Side-chain replacements in a minibinder for FliW

The starting design was a helical minibinder of 65 residues, modelled against the bacterial flagellar assembly factor FliW. Nothing here was measured: the structures and the effects on binding were all computed.

The binder began as: MKSLIDQIEHRFEIITDFELGTPLIKAYRAKEKDGLDKLYEELMKKAKSKFMKKSLKKLYEYFKE

The target was: MNIITTRFGLIQASEMDLYQVPEGLLGFRSYTQYLHLPDPEVSGLSWLQSATAPDLAFAMVAPPLAISDYRIEIRAGDRAALELEDERAALIFVILNRGMGGGLTVNLQGPLVFNPVRRLGRQLVLTSSRYPVRYPLEAPAAASAPALVPAHSPLRATA

Computed backbone of the complex, before any changes:
């Protein structure tokens, strides 16, 4: 199938390449089909591209790129929804966005978890954790500047 | 020698902050085929990276089939 995207051009994919995210992402619940596009230049950076909305994509990173010792519990309900037999087989990413100061932040409270065997994905909400929604990608001593770009905005162009 | 964080920032900027494919897709969906060539050339002049130029070329070639 040919998937038209505003950022990646034309992507040729098979149905086996798609991830199903049956409950969608926060703020994007109706978008349930995605491609996982590992960045070809930066290991651990990935893009989650909607297979149906050309302008909808999320930048995401493997947690060690943002924070050491990131630990999450995949609860039984989430494990069942992901059809995970072994929690260690899950792929975990955190969504990357531009923060209010212009620097990059990651959402540690809302990780994306994937079962690569079943091609299922789910966004967790770690409500009882102390993890922030906007954690700076750089150390806290890094300078930040004011920005007018909204945090947590999806990566889209105007239609 | 860029740090890993600098590399991530660069990729994020060229892919997410400067999206040039939208005008080409809108022109294609509106069936404005006669204008695609001129629009494509204008967008290619604005593209600041080889990645964006490659992405635009893939869309343009598909739309011209």
């Amino acid at each position: 199938m040919n998937i038209i995207t505003t950022r990646f051009g034309l992507i040729q994919a098979s149905e086996m390449d798609l991830y199903q995210v049956p409950e969608g992402l926060l703020g994007f619940r109706s978008y349930t089909q995605y491609l996982h596009l590992p960045d070809p230049e930066v290991s651990g950076l990935s893009w989650l591209q909607s297979a149906t909305a050309p302008d909808l994509a999320f930048a995401m990173v493997a947690p060690p790129l943002a924070i050491s010792d990131y630990r999450i519990e995949i609860r039984a309900g989430d494990r069942a929804a992901l059809e995970l037999e072994d929690e260690r087989a899950a792929l975990i990413f955190v969504i990357l966005n531009r923060g209010m100061g212009g620097g990059l932040t990651v959402n540690l409270q809302g990780p994306l978890v994937f079962n690569p065997v079943r091609r299922l994905g789910r966004q967790l909400v770690l409500t009882s954790s102390r993890y922030p929604v906007r954690y700076p990608l750089e150390a806290p001593a890094a300078a930040s500047a004011p920005a007018l770009v909204p945090a947590h905005s999806p990566l889209r162009a105007t239609a | 020698m860029k740090s890993l964080i600098d590399q991530i920032e660069h990729r994020f900027e060229i892919i997410t902050d400067f999206e040039l494919g939208t005008p080409l897709i809108k022109a294609y969906r509106a069936k404005e085929k006669d204008g695609l060539d001129k629009l494509y050339e204008e967008l290619m002049k604005k593209a600041k990276s080889k990645f964006m130029k490659k992405s635009l070329k893939k869309l343009y070639e598909y739309f011209k089939e």

The binder's first helix lay along a hydrophobic stretch of FliW that included Trp47, Leu96 and Leu104, with salt bridges at its margins. Helices 2 and 4 met the target's N-terminal strands and the loop from Thr5 to Gly9. Each round modified the best design so far, which we will call the template.

1. We begin with E9L+F12M+E13Q+S55M. Binder Glu9 had formed a salt bridge with target Arg98, which Glu13 grazed; Phe12 had nestled among target Ala59, Leu96 and Leu104; and Ser55 had hydrogen-bonded to the target loop. The predicted effect on binding was strongly unfavorable. No reliable pose emerged, so lost charge pairing and aromatic packing were only possible explanations.

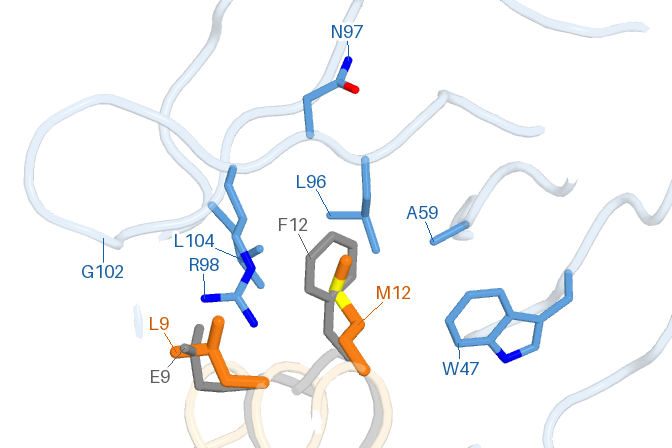
F12M and E9L near target Trp47, Leu96, Arg98 and Leu104, with old side chains gray, new ones orange and target residues blue. Dashes in these pictures mark polar contacts in a single prediction; only those that persist from model to model count as bonds in the text.

2. In R11I+E19K+T22A+L43A, binder Arg11 had paired with target Asp39 and Glu41, Glu19 had paired with target Arg7, and Thr22 had touched target Ala157, while Leu43 had no lasting contact. This variant was one to drop, predicted to bind worse. Ile11 reached target Leu45 and Leu96, but Lys19 found no partner. The missing salt bridges may have contributed.

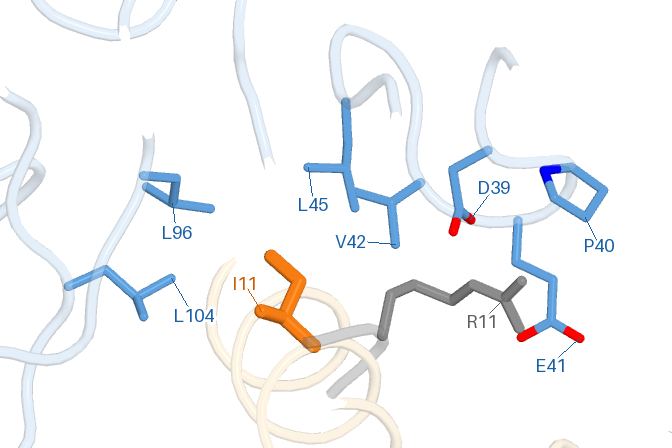
R11I beside target Asp39, Glu41, Leu45 and Leu96.

3. Next came F12L+D17L+K26F+S55P. Besides Phe12 and Ser55, this replaced binder Asp17, salt-bridged to target Arg98, and Lys26, which skimmed target Ala159. The predicted grip loosened greatly, and the binder could not be placed with confidence. Proline may have disrupted helix 4, although its effect was not isolated.

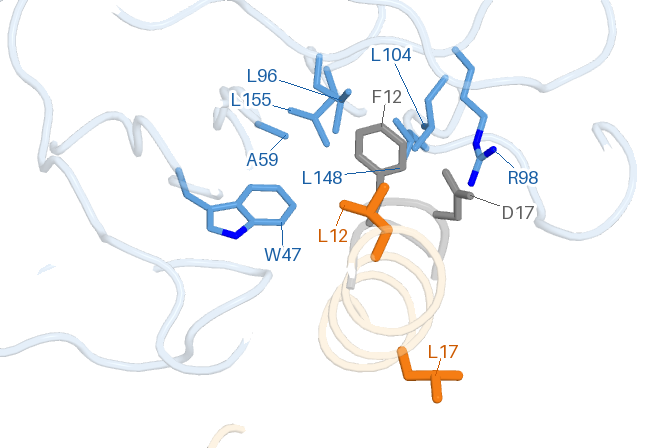
F12L and D17L with target Trp47, Leu96, Arg98 and Leu104.

4. I15Y changed a helix 1 residue that lay against target Arg7, Phe8 and Trp47. Set against the template, the variant was predicted to bind far tighter, and it became the new template. Tyr15 kept the same neighbors, and its broad ring probably fitted that aromatic corner more fully. Elsewhere, binder Phe18 gained a backbone hydrogen bond to target Thr6, and binder Glu13 a salt bridge with target Arg98.

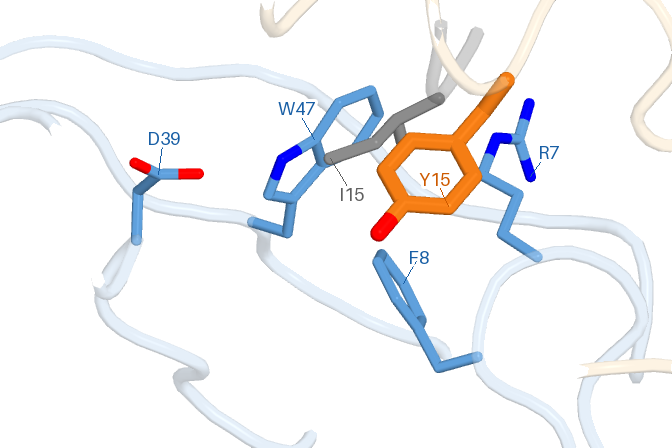
I15Y among target Arg7, Phe8 and Trp47.

5. Y62L replaced a helix 4 tyrosine that hydrogen-bonded to target Asn2 and rested on Leu10. The computed verdict on binding was strongly unfavorable. Leu62 touched target Ile4 and Leu10 but lost Asn2, suggesting that aliphatic packing alone did not satisfy this partly polar site.

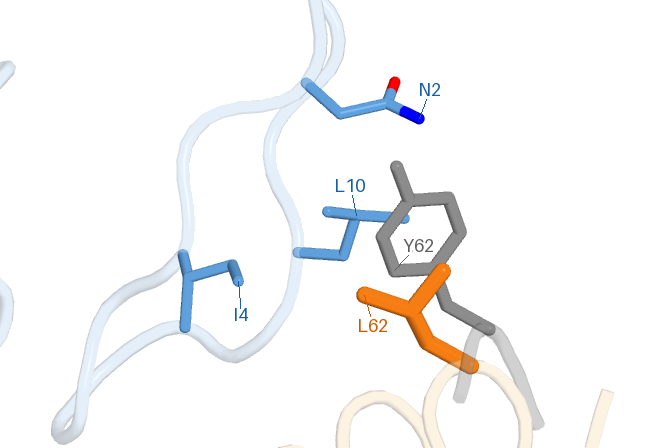
Y62L beside target Asn2, Ile4 and Leu10.

6. R11Q removed the charge from binder Arg11, which paired with target Asp39 and lay along Glu41, Val42 and Leu45. The variant was dropped, with worse predicted binding. Gln11 hydrogen-bonded to target Asp39 but no longer reached Val42, apparently giving up the salt bridge with too little in return.

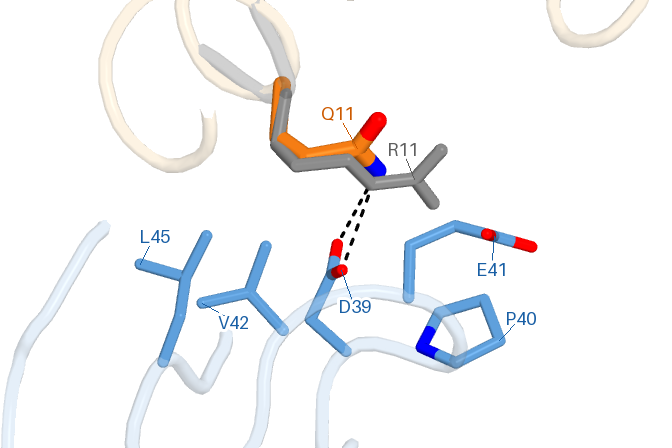
R11Q beside target Asp39, Glu41, Val42 and Leu45.

7. I25R changed a helix 2 residue seated against target Ile4 and Pro54. The modelled grip loosened sharply, leaving no dependable pose. A long, charged side chain was probably hard to accommodate on that nonpolar patch.

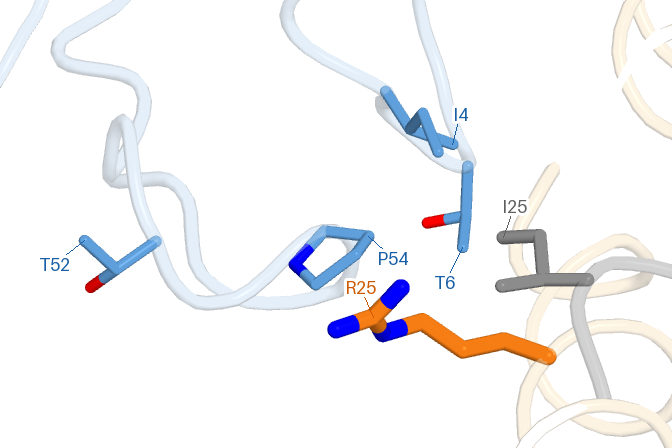
I25R near target Ile4, Thr6, Thr52 and Pro54.

8. I5V+R11I+K58S+L59N spanned helices 1 and 4. Binder Ile5 had touched target Leu137 through Ala139, Arg11 had paired with target Asp39, Lys58 had brushed the target loop, and Leu59 had rested on its Gly9. Compared with the template, this variant was predicted to bind tighter, and all four replacements were carried forward. Val5 stayed on target Leu137 and Glu138, and Ile11 lay against target Glu41, Val42 and Leu45. Ser58 and Asn59 hydrogen-bonded to the target backbone at Leu10, with Asn59 also reaching Thr5. Those bonds plausibly helped, but the gain belonged to the set; R11I, remember, had also appeared in a losing combination.

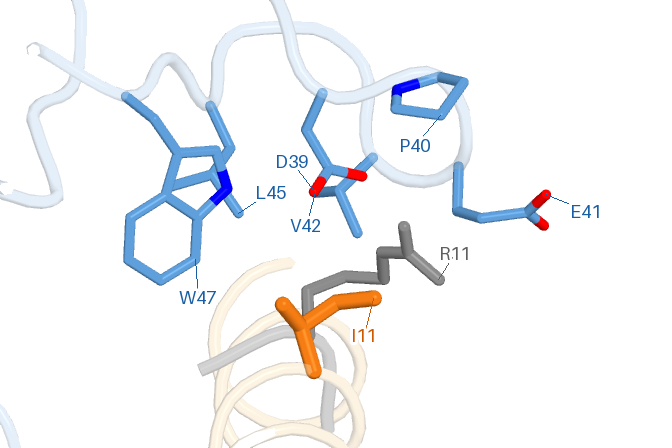
R11I with target Asp39, Glu41, Val42 and Leu45.

9. F18E replaced a helix 2 ring that lay against target Arg7 and Asp55. For predicted binding, the call was strongly unfavorable. Glu18 kept the backbone hydrogen bond to target Thr6 and the contact with Arg7, but lost Asp55. Trading a ring for a negative charge near that aspartate was the likely cost.

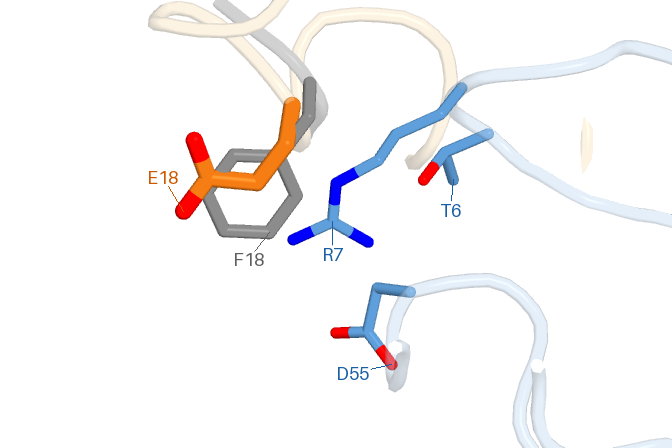
F18E beside target Thr6, Arg7 and Asp55.

10. In M1F+L4I+Y15F+E19G, binder Met1 had no regular partner, Leu4 had touched target Leu65, Tyr15 had occupied the aromatic corner, and Glu19 had sat near the like charge of target Asp55. This was one to discard, expected to bind far worse. Phe15 kept the tyrosine's neighbors, Ile4 moved to target Val42, and Phe1 and Gly19 made no lasting contact. The missing hydroxyl or a helix made more flexible by glycine could have mattered.

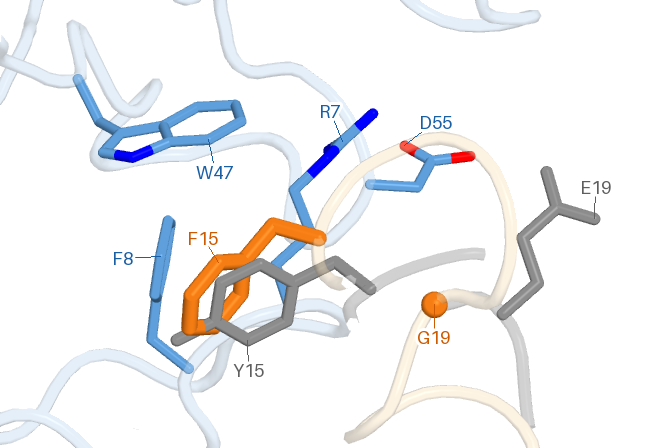
Y15F and E19G with target Arg7, Phe8, Trp47 and Asp55.

11. Q7L altered a helix 1 glutamine that touched target Val42. The predicted grip loosened. Leu7 still met Val42, but the binder shifted, losing the contact from its Ile8 to target Leu96 and the hydrogen bond from its Phe18 to target Thr6. The local contacts did not explain why it moved.

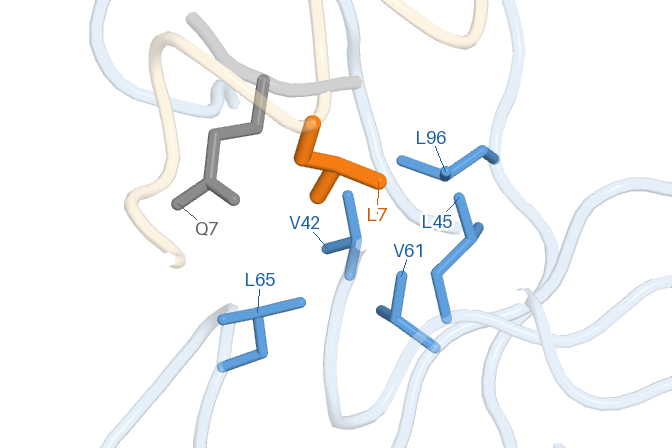
Q7L near target Val42, Leu45 and Leu96, with the old binder laid onto the new pose.

12. Then came I8T+E9A+R29Q+F63I. Binder Ile8 had contacted target Leu96 and Leu104, while binder Glu9, Arg29 and Phe63 had met target Arg98, Pro54 and Ile4, respectively. Relative to the template, predicted binding was far weaker. In a shifted pose, Thr8 kept only Leu104, Ala9 lost the salt bridge, Gln29 grazed Pro54 and Ile63 stayed on Ile4. Poorer anchoring of helix 1 was one plausible cause.

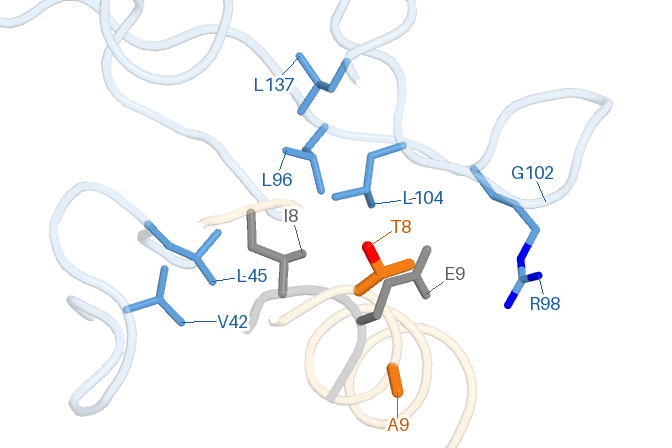
I8T and E9A near target Leu96, Arg98 and Leu104.

13. I8R+I11Y+I25F+S55Y replaced three binder isoleucines, which touched target Leu96, Leu45 and Ile4, respectively, along with a serine hydrogen-bonded to the backbone of target Thr6 and Gly9. The binding prediction came out strongly unfavorable, with no trustworthy pose. Every new side chain was larger, so crowding may have contributed, as may the charge at position 8.

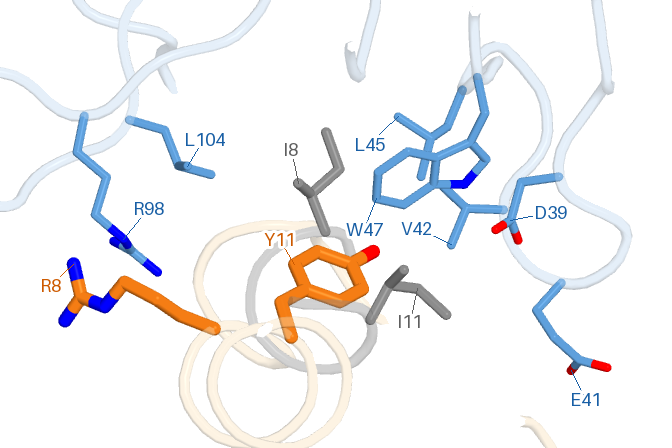
I11Y and I8R laid onto the earlier pose, near target Val42, Leu45 and Leu104.

14. F51H+M52V+N59T+Y62R lay entirely in helix 4. Binder Phe51 and Met52 had skimmed the target loop, Asn59 had bonded to the target backbone, and Tyr62 had covered target Asn2, Ile4 and Leu10. The variant was set aside, predicted to bind far worse. Its placement was uncertain; positions 59 and 62 were the natural suspects, having had the most contact to lose.

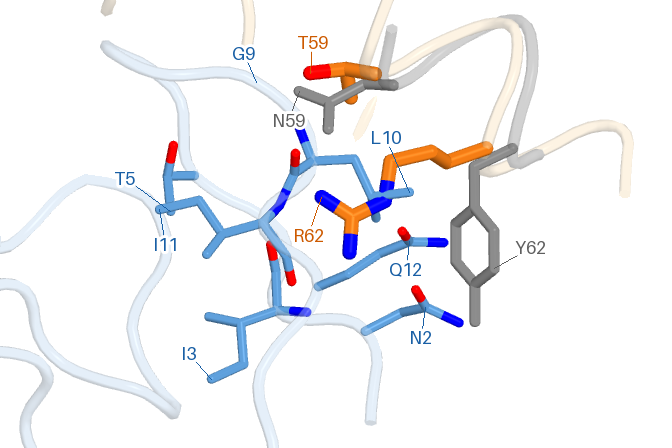
Y62R and N59T laid onto the earlier pose, near target Asn2, Thr5, Gly9 and Leu10.

15. F12L, now alone, replaced the binder ring lying against target Trp47, Ala59 and Leu104. The modelled grip neither tightened nor loosened appreciably, and the template stayed. Leu12 retained Trp47 and Leu104, suggesting that hydrophobic bulk was enough here and that F12L by itself probably did not explain round 3.

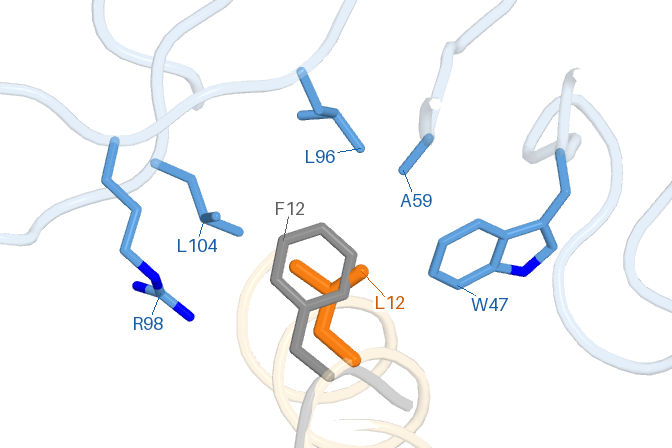
F12L among target Trp47, Ala59, Leu96 and Leu104.

16. E19P removed the helix 2 glutamate near the similarly charged target Asp55. Next to the template, the variant was predicted to bind far more weakly. Pro19 made no persistent contact, and binder Ile8 left target Leu96 and Leu104 for Leu137. Any relief of repulsion may have been outweighed by proline constraining the backbone beside binder Phe18.

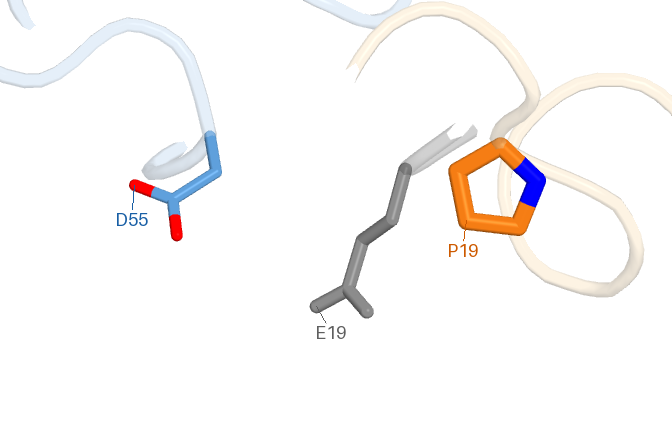
E19P near target Asp55.

17. Y62H returned to the binder tyrosine covering target Asn2, Ile4 and Leu10. The call on predicted binding was about neutral, so the template kept Tyr62. His62 held Asn2 and Leu10. Taken with the leucine result on an earlier template, this suggested that a flat, polar ring able to meet Asn2 suited the site.

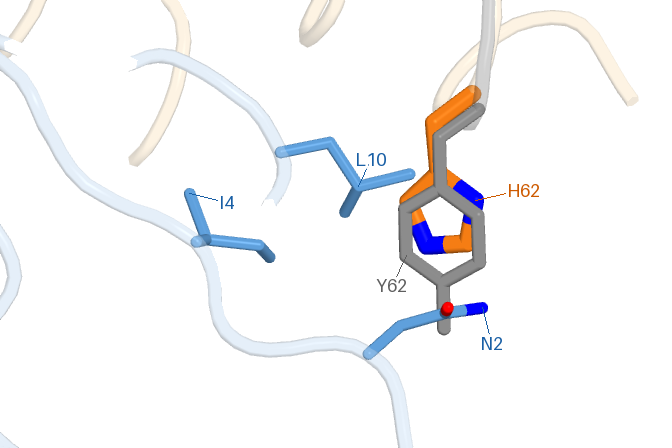
Y62H beside target Asn2, Ile4 and Leu10.

18. In E9Q+F12D+E19D+I25V, binder Glu9 had paired with target Arg98, Phe12 had covered the hydrophobic stretch, Glu19 had neighbored target Asp55, and Ile25 had touched target Ile4 and Pro54. The variant was dropped, with far worse computed binding. The pose moved: Asp12 took over the salt bridge to Arg98, Gln9 and Asp19 had no stable partners, and Val25 stayed on its patch. Losing hydrophobic packing at position 12 was a likely contributor.

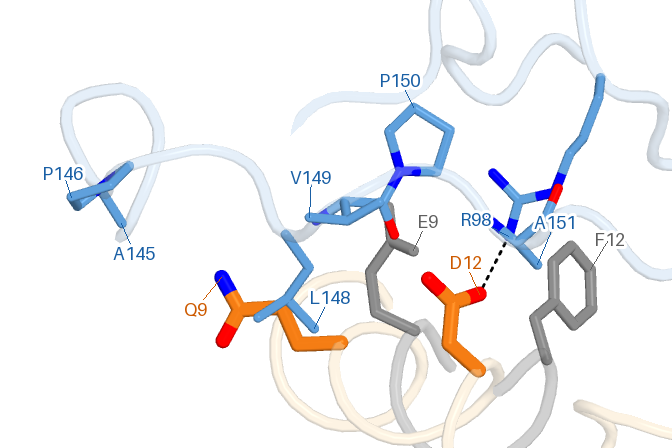
F12D and E9Q near target Arg98 and Leu148, with the old binder laid onto the new pose.

The best design overall came from round 8. It carried I5V+R11I+I15Y+K58S+L59N and was predicted to bind far better than the start, with a confidently modelled interface.

Its sequence was: MKSLVDQIEHIFEIYTDFELGTPLIKAYRAKEKDGLDKLYEELMKKAKSKFMKKSLKSNYEYFKE

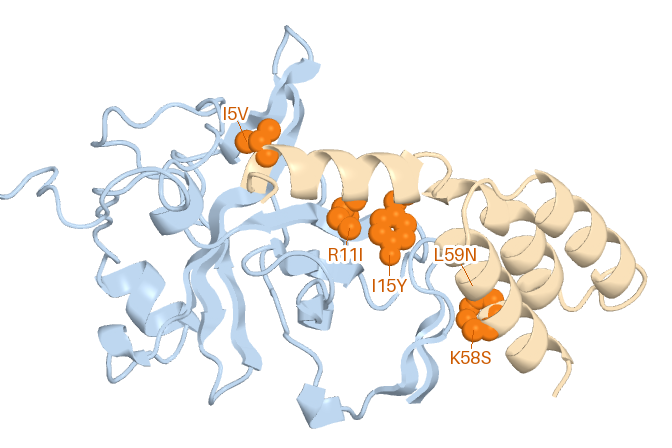
The final complex, with the target pale blue, the binder pale orange and side chains differing from the start as orange spheres.

So what did FliW want from a binder? On helix 1, the predictions favored tyrosine at position 15, against target Arg7, Phe8 and Trp47; this was the one gain traced to a single replacement. They also favored hydrophobic bulk at position 12, where phenylalanine and leucine did about equally well. Binder Ile8, Ile11 and the salt bridge from Glu9 to target Arg98 supported that face, although the evidence for each came from combined replacements.

On helix 2, the predictions preferred phenylalanine at 18 and nonpolar isoleucine at 25. On helix 4, they favored tyrosine or histidine at 62 and, less certainly, small polar side chains at 55, 58 and 59 that could hydrogen-bond to the target backbone.

The binder choices they disfavored individually were leucine at 7 or 62, glutamine in place of arginine at 11, glutamate at 18, proline at 19 and arginine at 25. The combined rounds also cautioned against putting charges at 8 or 12, where the target offered a largely hydrophobic surface.